# Shaping a nanobody against a DUF2470 protein

The target is a DUF2470 domain-containing protein from a Gammaproteobacteria bacterium.

Target sequence: MKKLSEDDKDGIIEHMNSDHPDAVLLYLRHYAKLPLSESGVIVDVEENEIKVKATIRNKNSGELKNAMVVIPLIRRVETIKEAEHVMVEMFLAAKKALEV

Starting nanobody, numbered sequentially along the chain: QVQLQESGGGSVQAGGSLRLSCVASGSIRRIILSDWYRQAPGKQRELVAGIASSRHTNYGDFVKGRFTISRDNAKNTVYLQMDSLKPEDTAVYYCAAFVRTGSAPRVYYWGHGTQVTVSS

Predicted structure:
């Protein structure tokens, strides 16, 4: 059974943060139920979840705050290709759910 | 192990400028994200700026274009250029970073902080 190496995880992190910051934002808004998220950076990837440093506007005070948010993947991934497929699937589902 | 060391703090009159540096040392394989935080007496620590390895940046609302974060990967250094300083910017400024060492997972490290004092 293949497993993601830490170098593989770094590559996924770099790709998503560099090329798909819009997807990271939608993961926060849809899967983490944080509709006031304004940005996010993936800081860790595991086979069943990602960890995102999120910037979220406080509903009451209007101030920005930061939180470490864990977002479960919809399926366990063990290769870079599986991770790419799952992350694309999650992005498209979040776009549809949020009507964007 | 990783150590983060801030420098460039000090005293300046309102309207002045300071440039903070944060050097990461140790067995660094990759820095995923670098942040500057600040904490004034009696207040909660708040994000000033962050920059990812992808070069995407984010800033706290109070920055309003006055500060610029940048990174020099060759030197494992992150900078905070602080212009148009106000007395409200008086705080201890902390560097923080998600760092990978060797084959180990990513760990978030904190520096010791550097004092910035802005007098009117």
């Amino acid at each position: 059974m293949k497993k993601l190496s830490e170098d593989d995880k770094d590559g996924i992190i770099e790709h998503m943060n560099s090329d798909h910051p819009d997807a990271v934002l939608l993961y926060l808004r849809h899967y983490a139920k944080l509709p006031l998220s304004e940005s996010g950076v993936i800081v860790d990837v595991e086979e069943n979840e990602i960890k995102v440093k999120a910037t979220i506007r406080n509903k009451n005070s209007g101030e920005l705050k930061n939180a470490m948010v864990v977002i479960p993947l919809i399926r366990r991934v063990e290769t870079i290709k599986e991770a790419e497929h799952v992350m694309v699937e999650m992005f498209l589902a979040a776009k549809k759910a949020l009507e964007v | 192990q990783v150590q983060l060391q801030e420098s460039g703090g000090g005293s300046v009159q309102a309207g002045g400028s300071l440039r903070l540096s944060c050097v990461a040392s140790g067995s660094i394989r990759r820095i995923i994200l670098s942040d500057w935080y600040r904490q004034a007496p009696g207040k909660q620590r708040e994000l000033v700026a962050g920059i990812a390895s992808s070069r995407h940046t984010n800033y706290g609302d109070f920055v309003k274009g006055r500060f610029t974060i940048s990174r020099d990967n060759a030197k494992n250094t992150v900078y905070l250029q602080m212009d148009s300083l106000k007395p409200e910017d008086t705080a201890v400024y902390y560097c923080a970073a998600f760092v990978r060492t060797g084959s180990a997972p990513r760990v978030y490290y904190w520096g010791h902080g550097t004092q910035v004092t802005v007098s009117s």

All structures and binding effects described here are computed predictions, not measurements.

## Step 1: A52L, N58V, R100K

Following A52L, N58V and R100K, the nanobody is predicted to bind far more weakly. In its CDR3, Arg100 forms salt bridges with target Asp7 and Asp10, whereas Lys100 only grazes target Glu6. In CDR2, Val58 cannot make asparagine's hydrogen bond to target Thr55 and rests on target Val41, while Leu52 moves over to target Val43. The whole pose shifts, so no single swap can be blamed. The starting design stays.

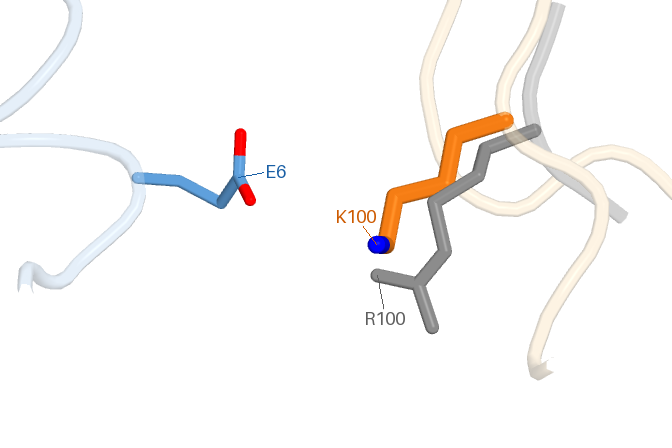
R100K near target Glu6, with the old binder laid onto the new pose, the old side chain gray, the new one orange and the target blue. Each close-up shows one of several predicted models, with close polar atoms joined by dashes; a bond that most other predictions lack is treated as absent in the text.

## Step 2: S53Y, S103R, R106Y

Put simply, S53Y, S103R and R106Y make the modelled binder stick far less tightly. Binder Arg106 pairs with three target carboxylates, Glu6, Asp10 and Asp44; a neutral tyrosine hydrogen-bonds to Glu6 but forms no salt bridges. Binder Tyr53 trades a hydrogen bond to target Glu14 for packing, and Arg103 finds no steady partner. The swaps are dropped.

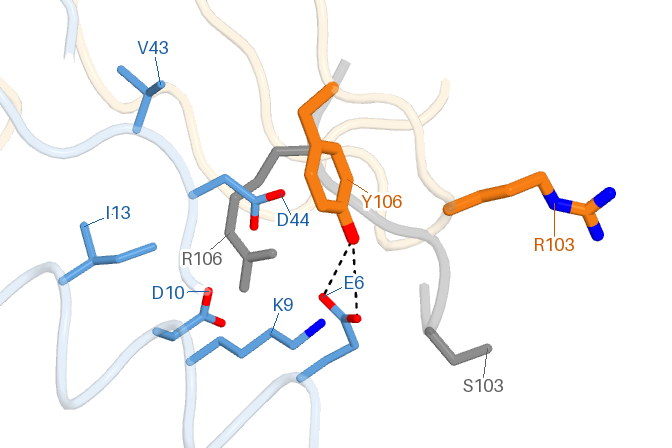
R106Y and S103R, with target Glu6, Asp10 and Asp44.

## Step 3: F98W, S103V

In the presence of F98W and S103V, predicted binding appears essentially unaffected. Binder Trp98 covers target Val43 and Met68 as phenylalanine does, and also reaches target Lys51. Binder position 103 has little contact either way. The smaller ring seems sufficient for this hydrophobic patch, and the starting design is kept.

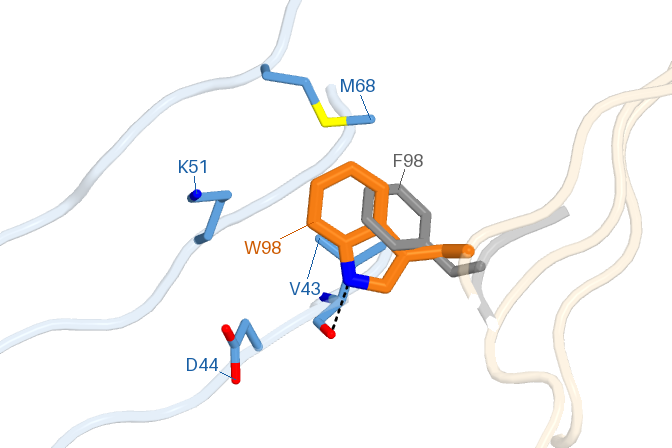
F98W beside target Val43, Lys51 and Met68.

## Step 4: H56G, A104G, Y108E

For the modelled complex, H56G, A104G and Y108E together enhance affinity. Binder Tyr108 hardly reaches target Lys53, but Glu108 forms a salt bridge with it. Binder Gly56 gives up histidine's contacts with target Asn17 and Ser18, position 104 remains peripheral, and framework Tyr37 gains a hydrogen bond to target Asn66. The new polar contacts may outweigh the losses, though no swap is tested alone. This becomes the best design so far.

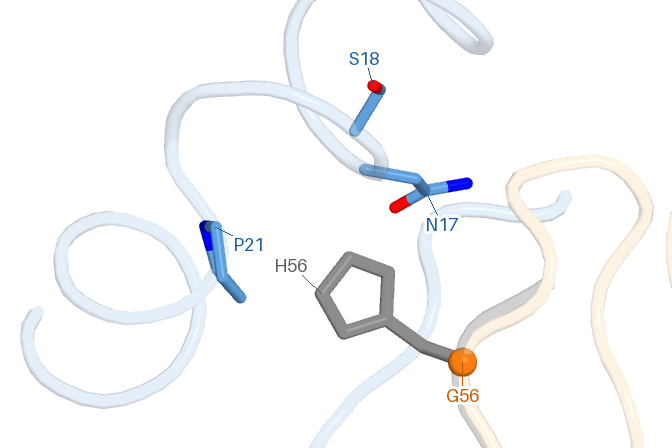
H56G beside target Asn17, Ser18 and Pro21.

## Step 5: S53R, R106Y

S53R and R106Y appear to impair predicted binding severely. Binder Arg53 gains a salt bridge to target Glu14, but Tyr106 loses arginine's ionic contacts, instead hydrogen-bonding to target Asp10 and lying against Ile13, Val43 and Asp44. Binder Asn58 also releases target Thr55. A positive charge in CDR2 apparently does not compensate, and neither swap is kept.

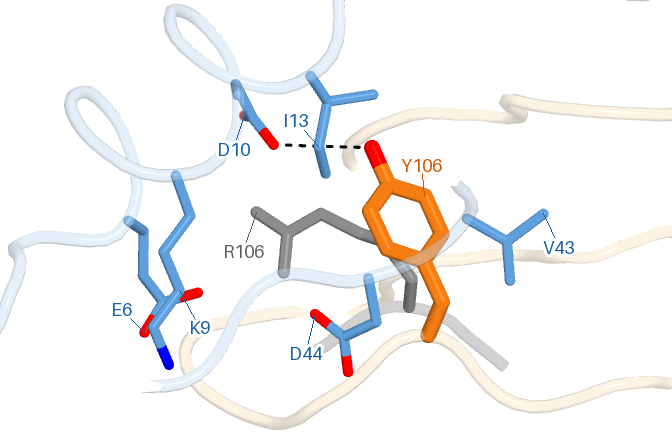
R106Y among target Asp10, Ile13, Val43 and Asp44.

## Step 6: L33V, R55G, F98Y

With L33V, R55G and F98Y in place, predicted binding rises. The binder's shorter Val33 leaves target Val41 and Val43 but stays against Lys53. Binder Tyr98 keeps a ring on target Val43 and Met68, and position 55 has no steady contact before or after. The contacts do not explain the gain; even the salt bridge from binder Glu108 disappears. All three swaps join the best design so far.

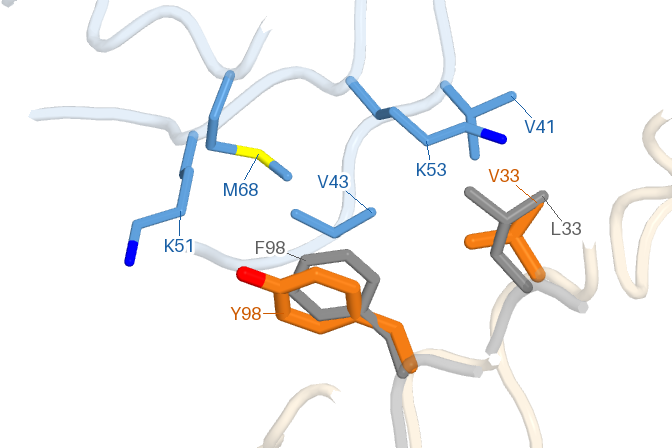
L33V and F98Y, with target Val41, Val43, Lys53 and Met68.

## Step 7: R30K, S103T

Following R30K and S103T, the binder is expected to bind about as strongly as before. Its Arg30 bridges target Asp10 and Glu14, while lysine, with its more compact charged group, holds only Glu14. That pairing may be enough here. Binder Thr103 skims target Glu6 as serine does. Neither swap is carried forward.

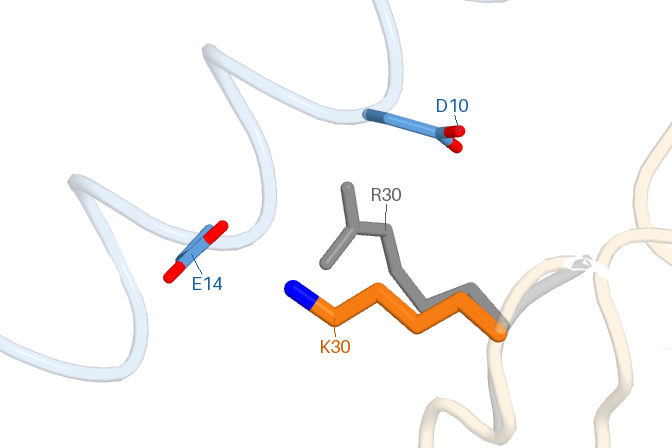
R30K facing target Asp10 and Glu14.

## Step 8: D35E, Y59K, R106Y

D35E, Y59K and R106Y make the binder stick much less tightly in the prediction. Its Glu35 preserves the salt bridge to target Lys53 and adds a hydrogen bond to target Asn66, while binder Lys59 stays marginal. The likelier cost lies in CDR3, where Tyr106 again forfeits the salt bridges and Arg100 lets go of target Asp7. The swaps are discarded.

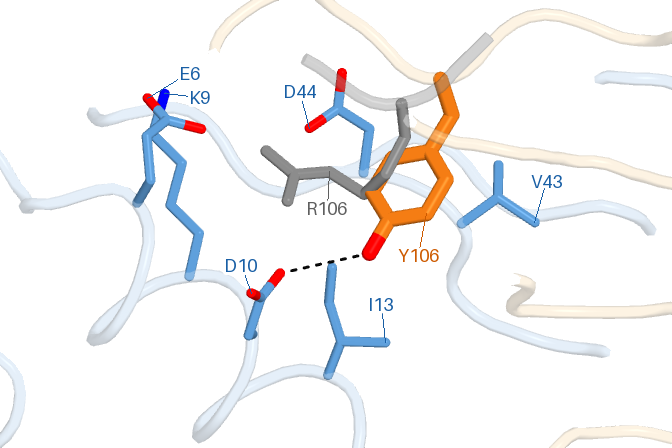
R106Y with target Glu6, Asp10, Ile13 and Asp44.

## Step 9: A52R, R100E, R106K

In the presence of A52R, R100E and R106K, computed binding appears diminished. Binder Glu100 puts a negative charge near target Glu6, which should repel it. The nanobody adopts a different pose, its Lys106 pairing with target Asp44 and Glu46 and its Arg52 with target Glu14. These pairs seem a poor exchange for CDR3's hold on the acidic helix, and the variant is set aside.

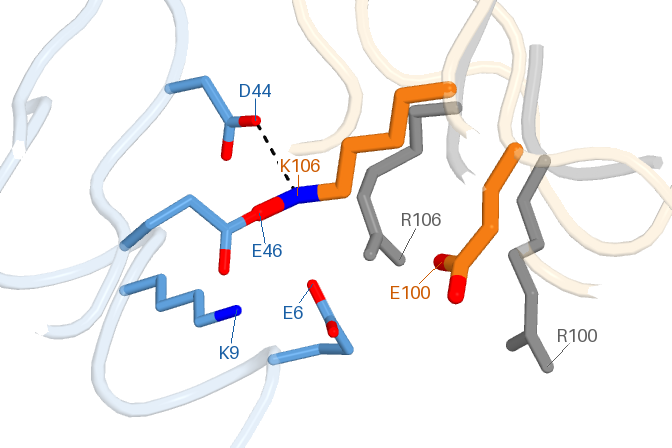
R106K and R100E near target Glu6, Lys9, Asp44 and Glu46, with the old binder laid onto the new pose.

## Step 10: R30H, R100K, R106F

For the binder in complex with the target, R30H, R100K and R106F are predicted to reduce affinity. Binder His30 offers target Glu14 only a hydrogen bond, and Lys100 retains target Asp10 but not Asp7. Binder Phe106 settles on the target's nonpolar Ile13 and Val43. Replacing three arginines thins the ionic network, probably by more than packing repays. None is kept.

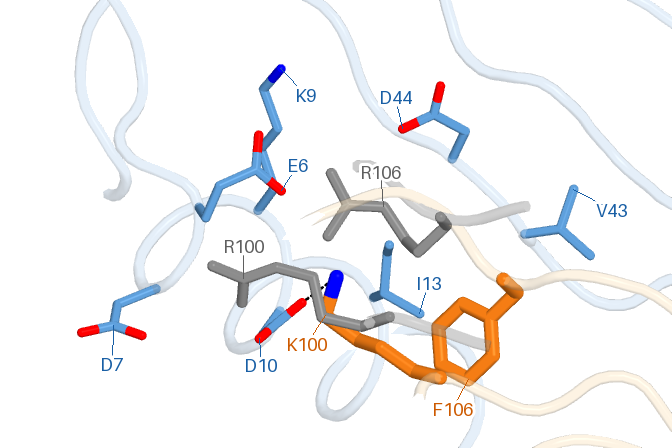
R106F and R100K, with target Asp7, Asp10, Ile13 and Val43.

## Step 11: A52M, G104L, P105L

A52M, G104L and P105L appear to impair binding in the model. Binder Met52 still touches target Val41 and extends to Asn17, which loses its packing against binder Ser54. The two leucines find almost nothing to contact. Crowding in CDR2 or a reshaped CDR3 could be responsible, but the contacts do not settle it. The best design so far stands.

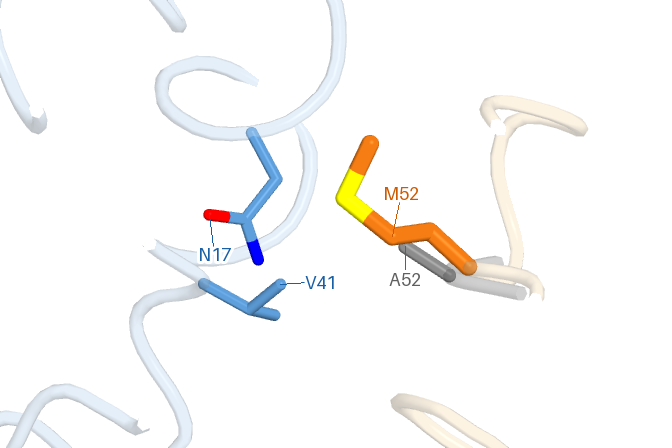
A52M with target Asn17 and Val41.

## Step 12: S54T, G104L, R106Q

With S54T, G104L and R106Q in place, predicted binding stays roughly level. Binder Gln106 merely rests against target Asp44, Thr54 stays on target Asn17 and Ser18, and binder Leu104 is peripheral. Binder Arg29 picks up target Glu6 and Asp10, perhaps offsetting the lost salt bridges. Arg106 is therefore replaceable in some settings, and lost charge alone may not explain the tyrosine results. The swaps are not adopted.

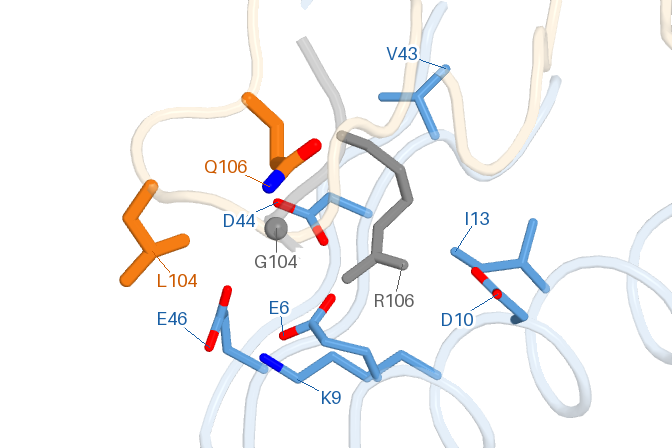
R106Q and G104L, with target Glu6, Asp10, Asp44 and Glu46.

## Step 13: Y98S, R100M, S103V

Following Y98S, R100M and S103V, the nanobody is predicted to bind far more weakly. It cannot be placed reliably on the target, so its new contacts are unknown. Serine removes the ring that covers target Val43 and Met68, and methionine removes the charge facing target Asp7 and Asp10. Losing both may be too much. The variant is dropped.

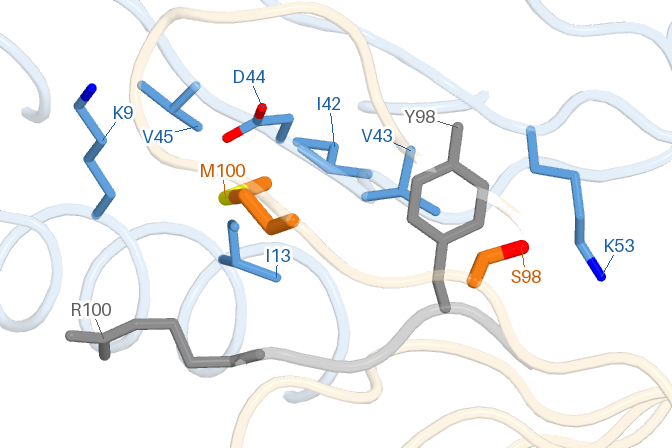
R100M and Y98S, with the variant laid onto the earlier design's pose near target Ile13, Val43, Asp44 and Lys53.

## Step 14: N58E, Y98W, R100M

Put simply, N58E, Y98W and R100M leave the modelled binder sticking much as before. Binder Met100 lies against target Glu6 and Asp10 without salt bridges, Trp98 covers the hydrophobic patch, and Glu58 hydrogen-bonds to target Ser39 and Thr55. Since R100M is tolerated here, the missing ring becomes the main suspect in step 13, although the accompanying swaps differ. The best design so far is unchanged.

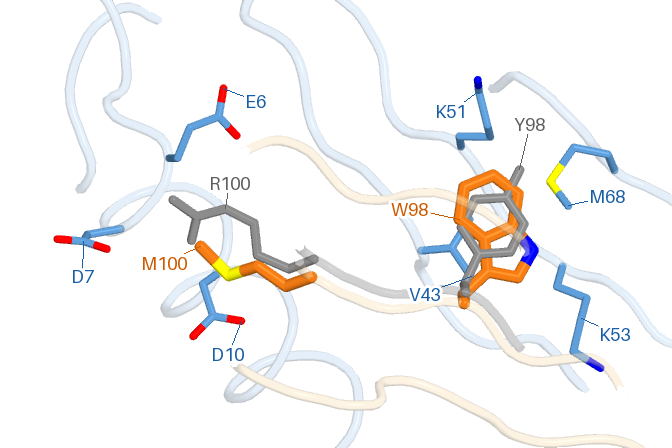
R100M and Y98W, with target Glu6, Asp10, Val43 and Met68.

## Step 15: N58G, Y59L, G104L

In the presence of N58G, Y59L and G104L, predicted binding appears reduced. Binder Gly58 has no side chain to hydrogen-bond to target Thr55, neither leucine adds a firm contact, and binder Arg106 loses its packing against target Asp44. Together with steps 1 and 14, this suggests that position 58 benefits from a polar side chain. The swaps are left behind.

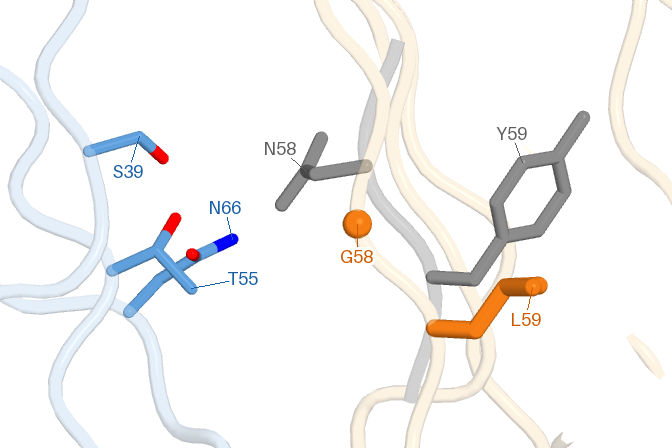
N58G and Y59L near target Ser39, Thr55 and Asn66.

## Step 16: R29K, S54H, R106W

For the computed complex, R29K, S54H and R106W sharply reduce affinity. Binder Trp106 hydrogen-bonds to the backbone of target Val43 but gives up arginine's contacts with the helix. Binder Lys29 switches from target Asp7 to Asp10, while binder His54 keeps serine's contacts. The binder's Leu47, Ala52 and Asn58 lose their usual partners, hinting that the bulky ring disturbs the wider fit. Nothing is carried forward.

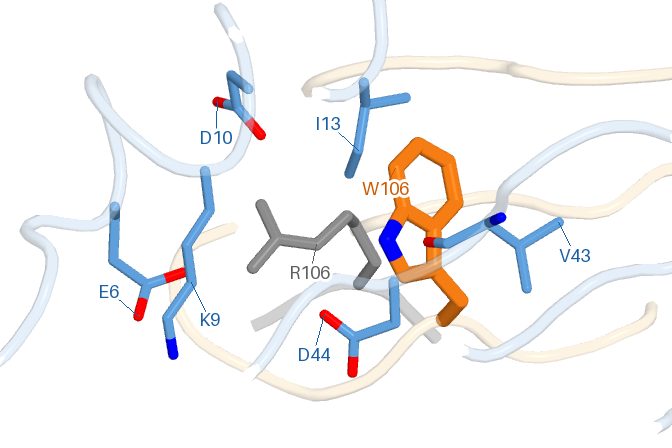
R106W with target Glu6, Asp10, Val43 and Asp44.

## Step 17: R30K, I32V, S54Q

R30K, I32V and S54Q appear to weaken predicted binding. Binder Val32, one carbon shorter than isoleucine, now only brushes target Val43, and binder Val33 slips off target Lys53. Binder Gln54 preserves serine's contacts, and R30K is tolerated in step 7, so looser packing is a plausible cause. The best design so far stays.

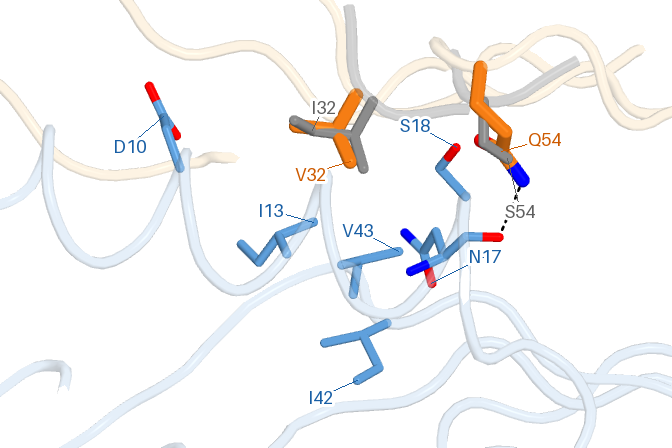
S54Q and I32V, with target Ile13, Asn17, Ser18 and Val43.

## Step 18: R29A, P105T

With R29A and P105T in place, computed binding rises. Binder Ala29 surrenders a salt bridge to target Asp7, and Thr105 has no steady contact. However, binder Arg106 no longer lies against the like-charged target Lys9, and binder Arg30 gains packing on target Asp10. Replacing proline may let CDR3 ease that repulsion, though the two swaps cannot be separated. Both enter the best design so far.

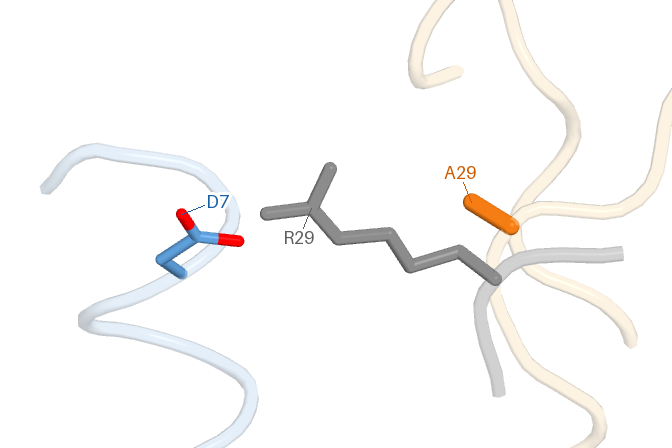
R29A beside target Asp7.

## Step 19: R30N, A52V, S53R

Following R30N, A52V and S53R, the nanobody is expected to bind more weakly. The salt bridge to target Glu14 passes from binder position 30 to Arg53, while Asn30 hydrogen-bonds to target Asp10. Binder Val52 stays on target Val41, but binder Ser54 loses its packing on target Asn17 and Ser18, and binder Asn58 releases target Thr55. The added bulk may unseat CDR2. These swaps are dropped.

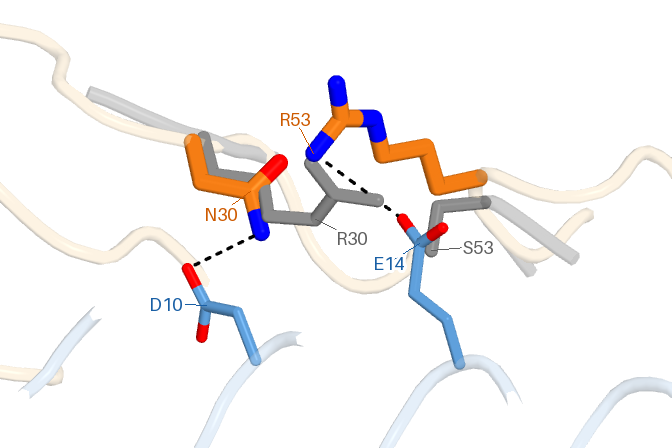
R30N and S53R facing target Asp10 and Glu14.

## The resulting design

The best design overall comes from step 18 and carries R29A, L33V, R55G, H56G, F98Y, A104G, P105T and Y108E. It is predicted to bind far better than the starting nanobody, with a confidently modelled interface.

Final sequence: QVQLQESGGGSVQAGGSLRLSCVASGSIARIIVSDWYRQAPGKQRELVAGIASSGGTNYGDFVKGRFTISRDNAKNTVYLQMDSLKPEDTAVYYCAAYVRTGSGTRVEYWGHGTQVTVSS

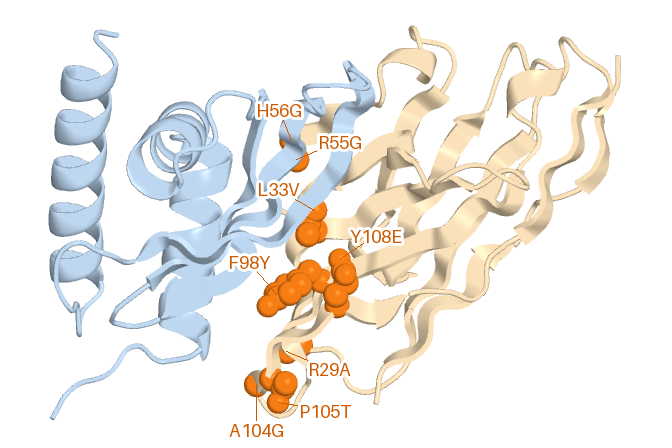
The whole final complex, with the target pale blue, the binder pale orange and side chains that differ from the start as orange spheres.

## What the target wants

The predictions favor positive side chains facing the target's acidic helix. Binder Arg30 pairs with target Glu14, Arg100 with target Asp7 and Asp10, and Arg106 with target Glu6 and Asp10, plus Asp44 on the neighboring strand. Not every salt bridge is needed: binder Arg29 can go, and Met100 and Gln106 are each tolerated in one combination.

Against the target's strands, they favor an aromatic ring at binder position 98 over target Val43 and Met68, supported by binder Ile32. An acid at binder position 35 meets target Lys53, and a hydrogen-bonding side chain at 58 meets target Thr55. Framework Tyr37 and Asp61 extend the interface to target Asn66 and Arg57.

The predictions disfavor aromatic residues at binder position 106, larger side chains at 52 or 53, an acid at 100, and loss of the ring at 98 or the polar group at 58. Because every swap is tried alongside others, these preferences are inferences from combinations.